# A minibinder against ribulose-phosphate 3-epimerase

On ribulose-phosphate 3-epimerase from Bacillota, the surface covered by this 71-residue minibinder has two adjoining parts. One is a patch of strands and loops, where hydrophobic side chains lie among charged ones. The other is formed by the exposed sides of helices.

Target sequence: MILCPSMMCADYARLKQEVQELEAAGADIFHCDVMDGCFVPNITMGLMDVKTVRAHTKAMVDVHLMIEHPADKVDWFLQAGADLIYIHPEAEPQVMKTLMYIRAQGKLAGLAINPDTSVSTIKELLPHCDYILIMSVFPGFAGQSFIQSIDAKIRELISRKQEYGYRIVLDGACSAEVIQRYHALGVDGFVLGTSALFQGEGSYADNIKRLRSLQ

Starting binder: SLWKDDRDIIEARRTAGEVFKREGRDRDEFVILQATLNAQGKSNAEIRRRLRELIAPFPGEDRAILNRVLQ

Binder helix 1 covers the strand patch. Its D6, I9 and I10 gather around target L108, its R7 and I10 touch target M60, and its R13 pairs with target D130. Binder helix 2 crosses the helical surface, from target M100 and A104 to P127 and Y164.

All structures and binding effects described here come from computation, not experiment. Each mutant is built on the incumbent, the best design so far, and compared with it. Mutations always refer to the binder.

## Helix 1 and the surface around target L108

I9T is set against the starting design, and the predicted advantage goes to the mutant by a wide margin. Threonine, smaller and more polar than isoleucine, still rests against target L108. The contacts change on helix 2 instead: binder V31, A35 and N38 gain packing against target A104, H128 and Y164, respectively, while binder D28 draws back from A104. The binder may settle differently as a whole, since the local contact does not explain the gain. I9T is carried forward.

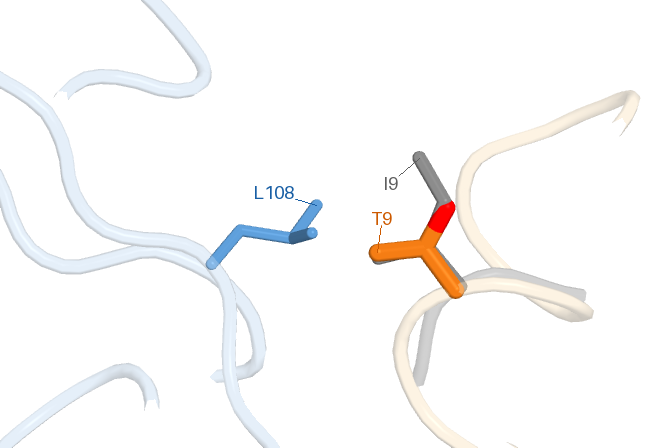
I9T beside target L108, with the old side chain in gray, the new one in orange and the target residue in blue. The close-ups each come from a single predicted structure, whose polar contacts are dashed; the text follows the consensus of the predictions, so the two can differ.

Judged against the incumbent, the R7E/I10E mutant has a far looser predicted hold. In the incumbent, R7 hydrogen-bonds to the backbone of target K58 and touches M60, while I10 lies against target M60, D83 and L108. The mutant cannot be placed reliably. A carboxylate probably suits neither the hydrophobic residues nor the acidic D83, although the two mutations cannot be judged separately.

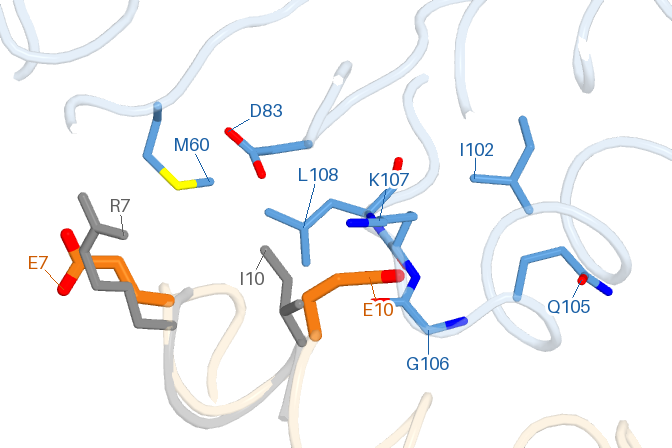
R7E/I10E laid onto the incumbent's pose, near target M60, D83 and L108.

The binder with R13W/A35S is expected to bind far less avidly than the incumbent. Binder R13 forms a salt bridge with target D130, hydrogen-bonds to the backbone of K107, and packs against G106 and the like-charged R103. On helix 2, A35 touches target P127 and H128. No dependable arrangement emerges for the mutant. Tryptophan cannot replace the salt bridge, and serine adds polarity at a close contact, so either could contribute.

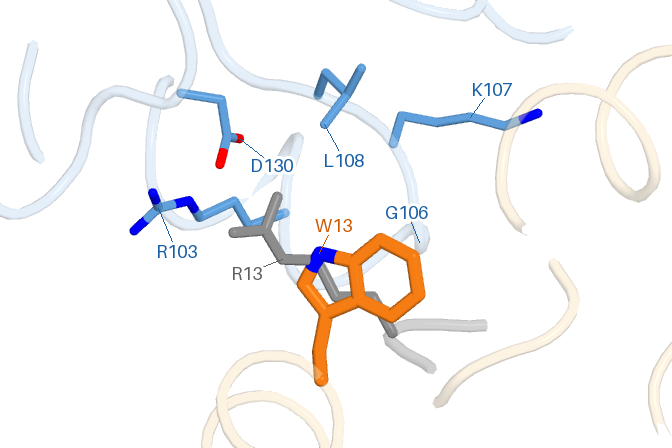
R13W among target R103, G106, K107 and D130.

When D6V/R13L is introduced, predicted binding is greatly weakened. Binder D6 normally packs against target L108 and Y131, hydrogen-bonds to Y131 and pairs with R167. With aliphatic residues at both 6 and 13, helix 1 can make neither of its salt bridges, and the binder's position becomes uncertain. Hydrophobic surface appears to be a poor substitute for this pair of charges.

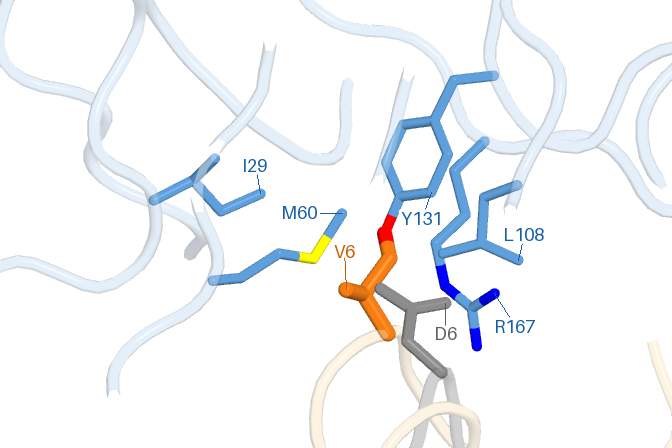
D6V near target L108, Y131 and R167.

## Contacts around target M100 and M60

With the incumbent as reference, D28V/I32E is computed to bind better. On helix 2, D28 only grazes target A104, whereas V28 packs against M100. E32 keeps the contact that I32 makes with that methionine, presumably through its methylene groups. Binder R27 gains a hydrogen bond to target Q105, while binder N38 loses its packing and backbone hydrogen bond with target Y164. Placing valine beside methionine is a plausible benefit, but neither mutation is tested alone. Both join the incumbent.

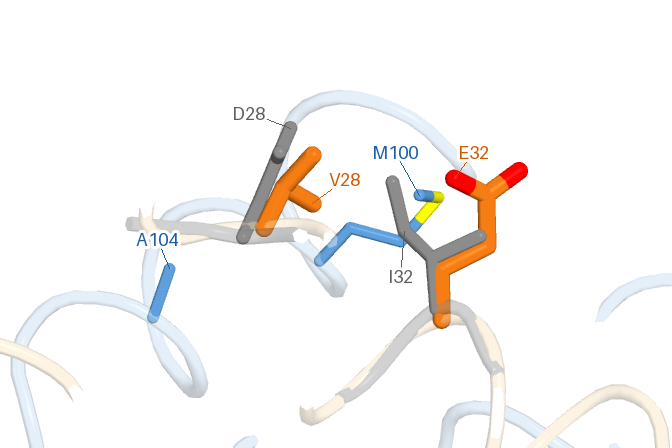
D28V/I32E beside target M100 and A104.

For D6P/E32Q, the computed verdict is strongly detrimental. Proline removes the carboxylate that engages target Y131 and R167, and it may also distort helix 1. Glutamine is a milder replacement for E32, which lies against target M100. Chemistry therefore casts more suspicion on the proline, but there is no trustworthy model of the complex, and the effects are not separated.

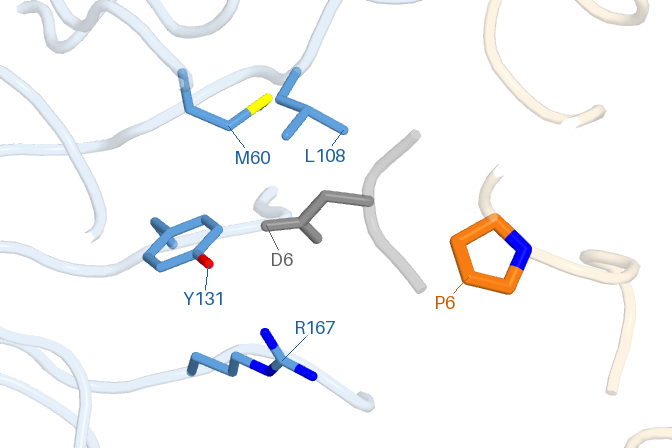
D6P superimposed on the incumbent's pose, near target L108, Y131 and R167.

Between I10Q and the incumbent, the predicted advantage lies heavily with the incumbent. Isoleucine fits among target M60, D83 and L108, while the glutamine mutant finds no well-defined placement. This single mutation shows that position 10 matters in its own right, probably because a polar amide gives up water there without finding adequate partners.

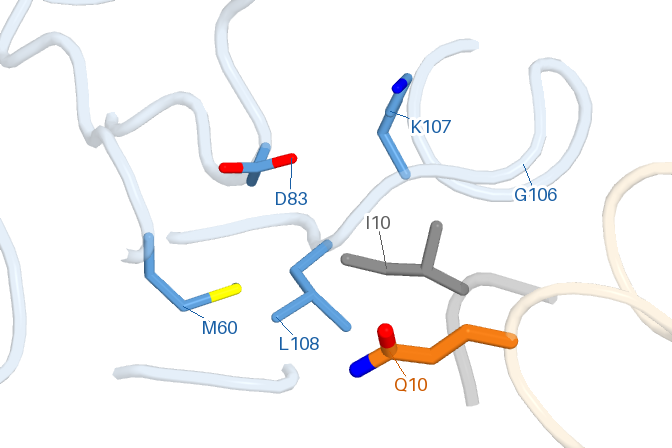
I10Q laid onto the incumbent's pose, among target M60, D83 and L108.

The modelled hold of V28F is much looser than that of the incumbent. Valine touches target M100, and phenylalanine reaches Y101 and A104 as well. These added contacts do not explain the loss. The ring may be too bulky for helix 2 to sit comfortably, so that touching more of the target brings no better fit.

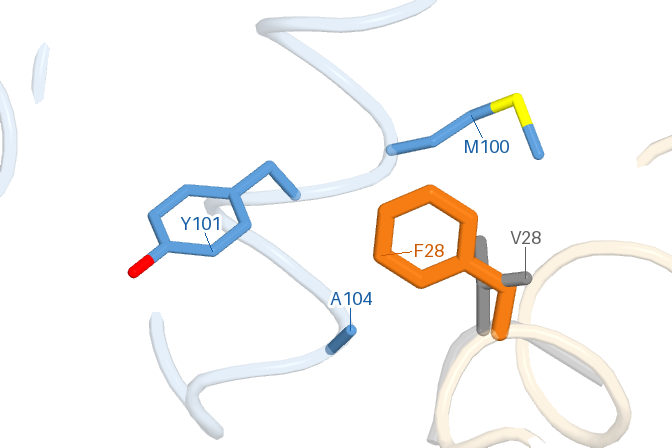
V28F beside target M100, Y101 and A104.

## The region of target P127 and the neighboring salt bridges

With A35D, the binder is predicted to bind much less avidly. Alanine packs against target P127 and H128. Aspartate gives up P127, stays against H128, and adds a hydrogen bond to H128 and a salt bridge to target R103. Elsewhere, binder I10 and V28 gain contacts with target K107 and A104, and binder N38 recovers its hydrogen bond to target Y164. The cost of partly burying a charge where a methyl group fits may outweigh all these additions.

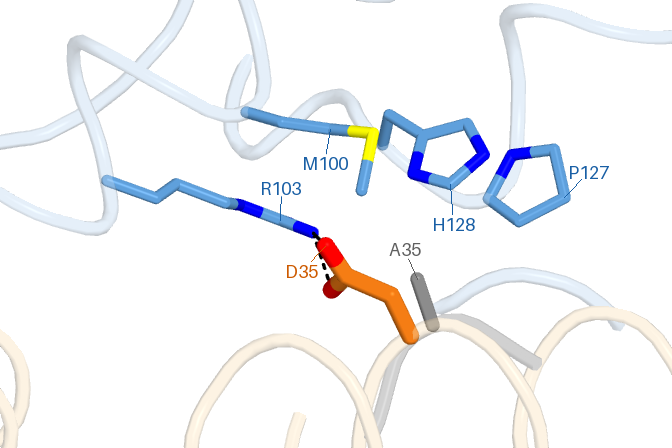
A35D among target R103, P127 and H128.

Introducing R13Y/A39M sharply weakens computed binding. Tyrosine lacks the charge with which R13 engages target D130, and methionine needs much more room than A39 occupies against target P127. The prediction does not settle on a bound structure, so lost charge pairing and crowding both remain possible causes.

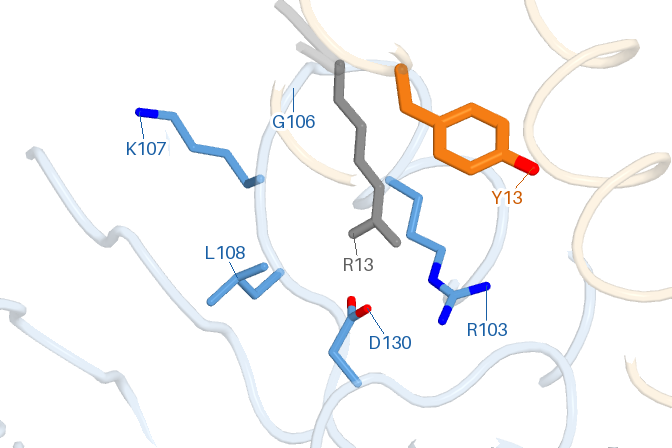
R13Y overlaid on the incumbent's pose, near target R103, K107 and D130.

Relative to the incumbent, R14T/A35V is predicted to be far worse. R14, on helix 1, only brushes target G106, whereas binder A35 sits directly against target P127 and H128. The mutant's own contacts cannot be assigned with confidence. Crowding by valine would agree with the serine and aspartate mutants, which also enlarge position 35, though threonine at 14 could also destabilize its helix.

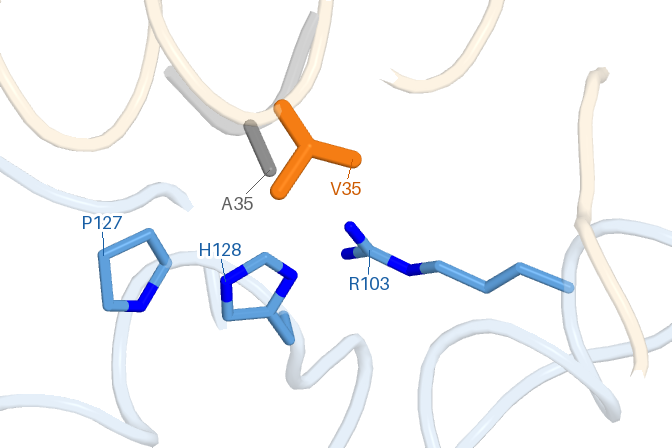
A35V laid onto the incumbent's pose, beside target R103, P127 and H128.

The prediction for D6I/N38V is that it is severely detrimental. Binder N38 makes only glancing contact with target E163 and Y164, while binder D6 supplies the hydrogen bond to target Y131 and the salt bridge to R167. As with the other mutants that replace D6, no reliable complex is obtained. Loss of the aspartate is the likely common cause, although it always comes with a second mutation.

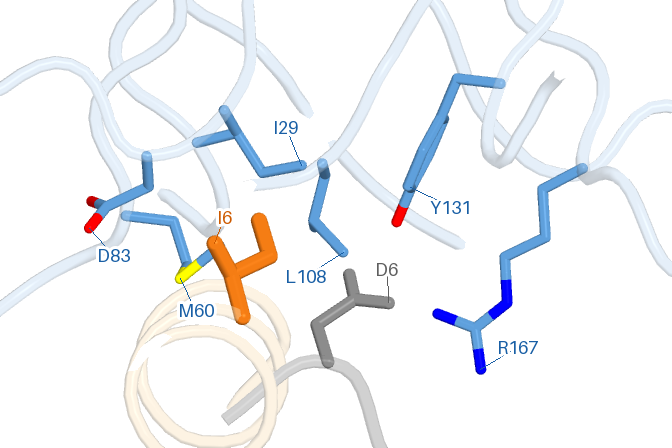
D6I superimposed on the incumbent's pose, near target L108, Y131 and R167.

## Helix 2 from target A104 to Y164

Comparing R27P/V31L with the incumbent gives the incumbent a large predicted advantage. Proline exchanges the hydrogen bond from R27 to target Q105 for packing against A104. Leucine touches the same target residues as valine, R103 and A104. The missing hydrogen bond, the backbone constraint of proline and the extra bulk at position 31 could each play a part.

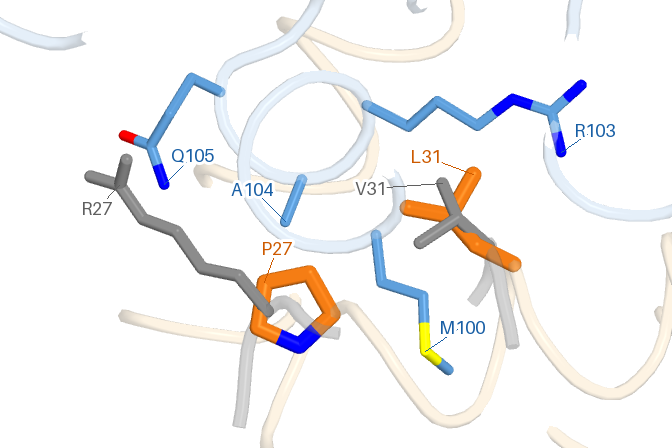
R27P/V31L near target R103, A104 and Q105.

Judged against the incumbent, R27Q/V28L has a looser computed hold. Glutamine merely skims target A104 and Q105, without the hydrogen bond that arginine makes, and leucine keeps valine's contact with target M100. The result is consistent with a need for reach at position 27, for compactness at 28, or for both.

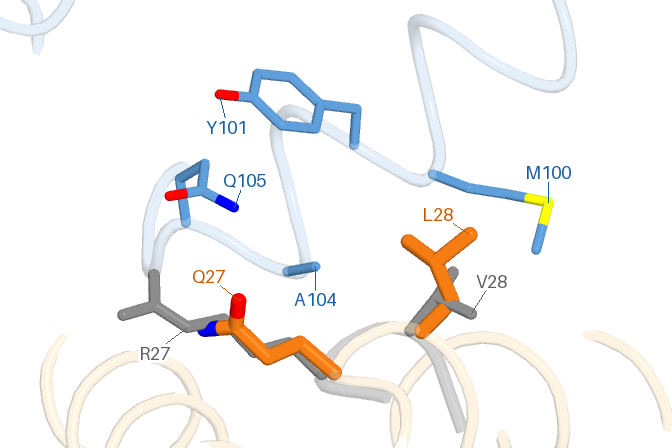
R27Q/V28L beside target M100, A104 and Q105.

The V31I mutant is expected to bind less avidly than the incumbent. Both side chains pack against target R103 and A104, so the contacts alone offer no explanation. Isoleucine keeps valine's branching and adds one carbon. Together with the mutant containing leucine here, this suggests that space at position 31 is limited.

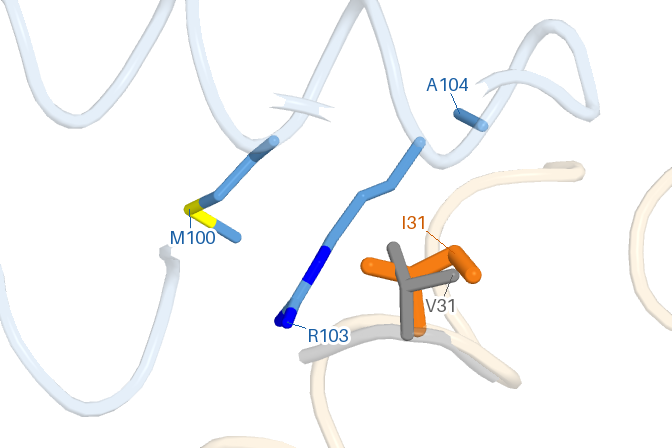
V31I near target M100, R103 and A104.

When N38V/A39G is introduced, predicted binding improves. In place of asparagine's marginal contacts with target E163 and Y164, valine packs against P127 and Y164. Glycine gives up alanine's packing against target P127 and only grazes that residue and Y164. The smaller neighbor may let valine approach the two rings, but neither mutation can be credited alone. The result also supports the idea that D6I is the main liability in D6I/N38V. Both mutations, N38V and A39G, are kept.

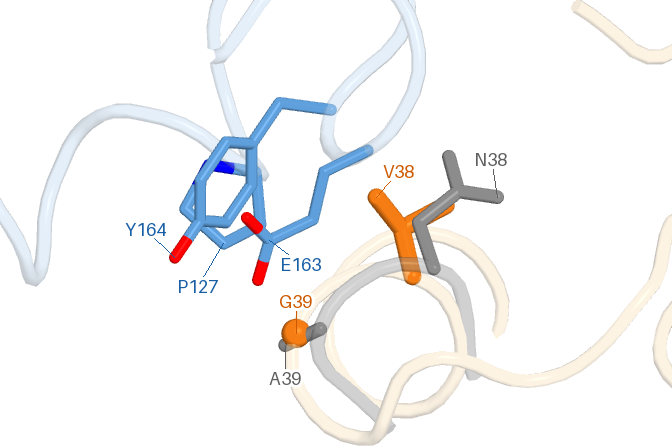
N38V/A39G beside target P127, E163 and Y164.

## The whole interface

The best design overall carries I9T/D28V/I32E/N38V/A39G. It is predicted to bind far better than the starting design, and its interface is modelled with confidence.

Final binder: SLWKDDRDTIEARRTAGEVFKREGRDRVEFVELQATLVGQGKSNAEIRRRLRELIAPFPGEDRAILNRVLQ

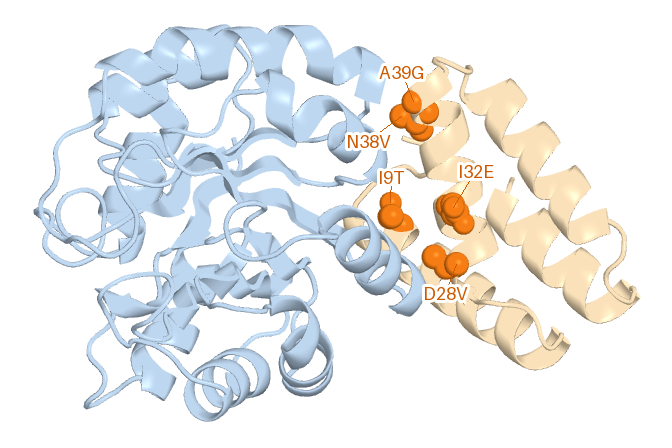
The final complex, with the target in pale blue, the binder in pale orange and the side chains that differ from the start as orange spheres.

On helix 1, the predictions favor a hydrophobic center flanked by specific polar contacts. Binder I10 sits against target M60 and L108, with threonine preferred to isoleucine beside it at position 9. Aspartate at 6 engages target Y131 and R167, arginine at 13 engages target D130 and the K107 backbone, and arginine at 7 reaches the backbone of target K58. The evidence for these charged positions comes from double mutants.

On helix 2, the predictions favor compact nonpolar side chains: valine at 28 against target M100, valine at 31 against R103 and A104, alanine at 35 against P127 and H128, and valine at 38 against P127 and Y164. Binder V28 is favored in combination with E32, and V38 in combination with G39, while R27 adds a hydrogen bond to target Q105.

The changes to avoid, according to these predictions, are polar residues at position 10, removal of the charged groups at 6, 13 and 27, and larger side chains at 28, 31 and 35, even when they make additional contacts.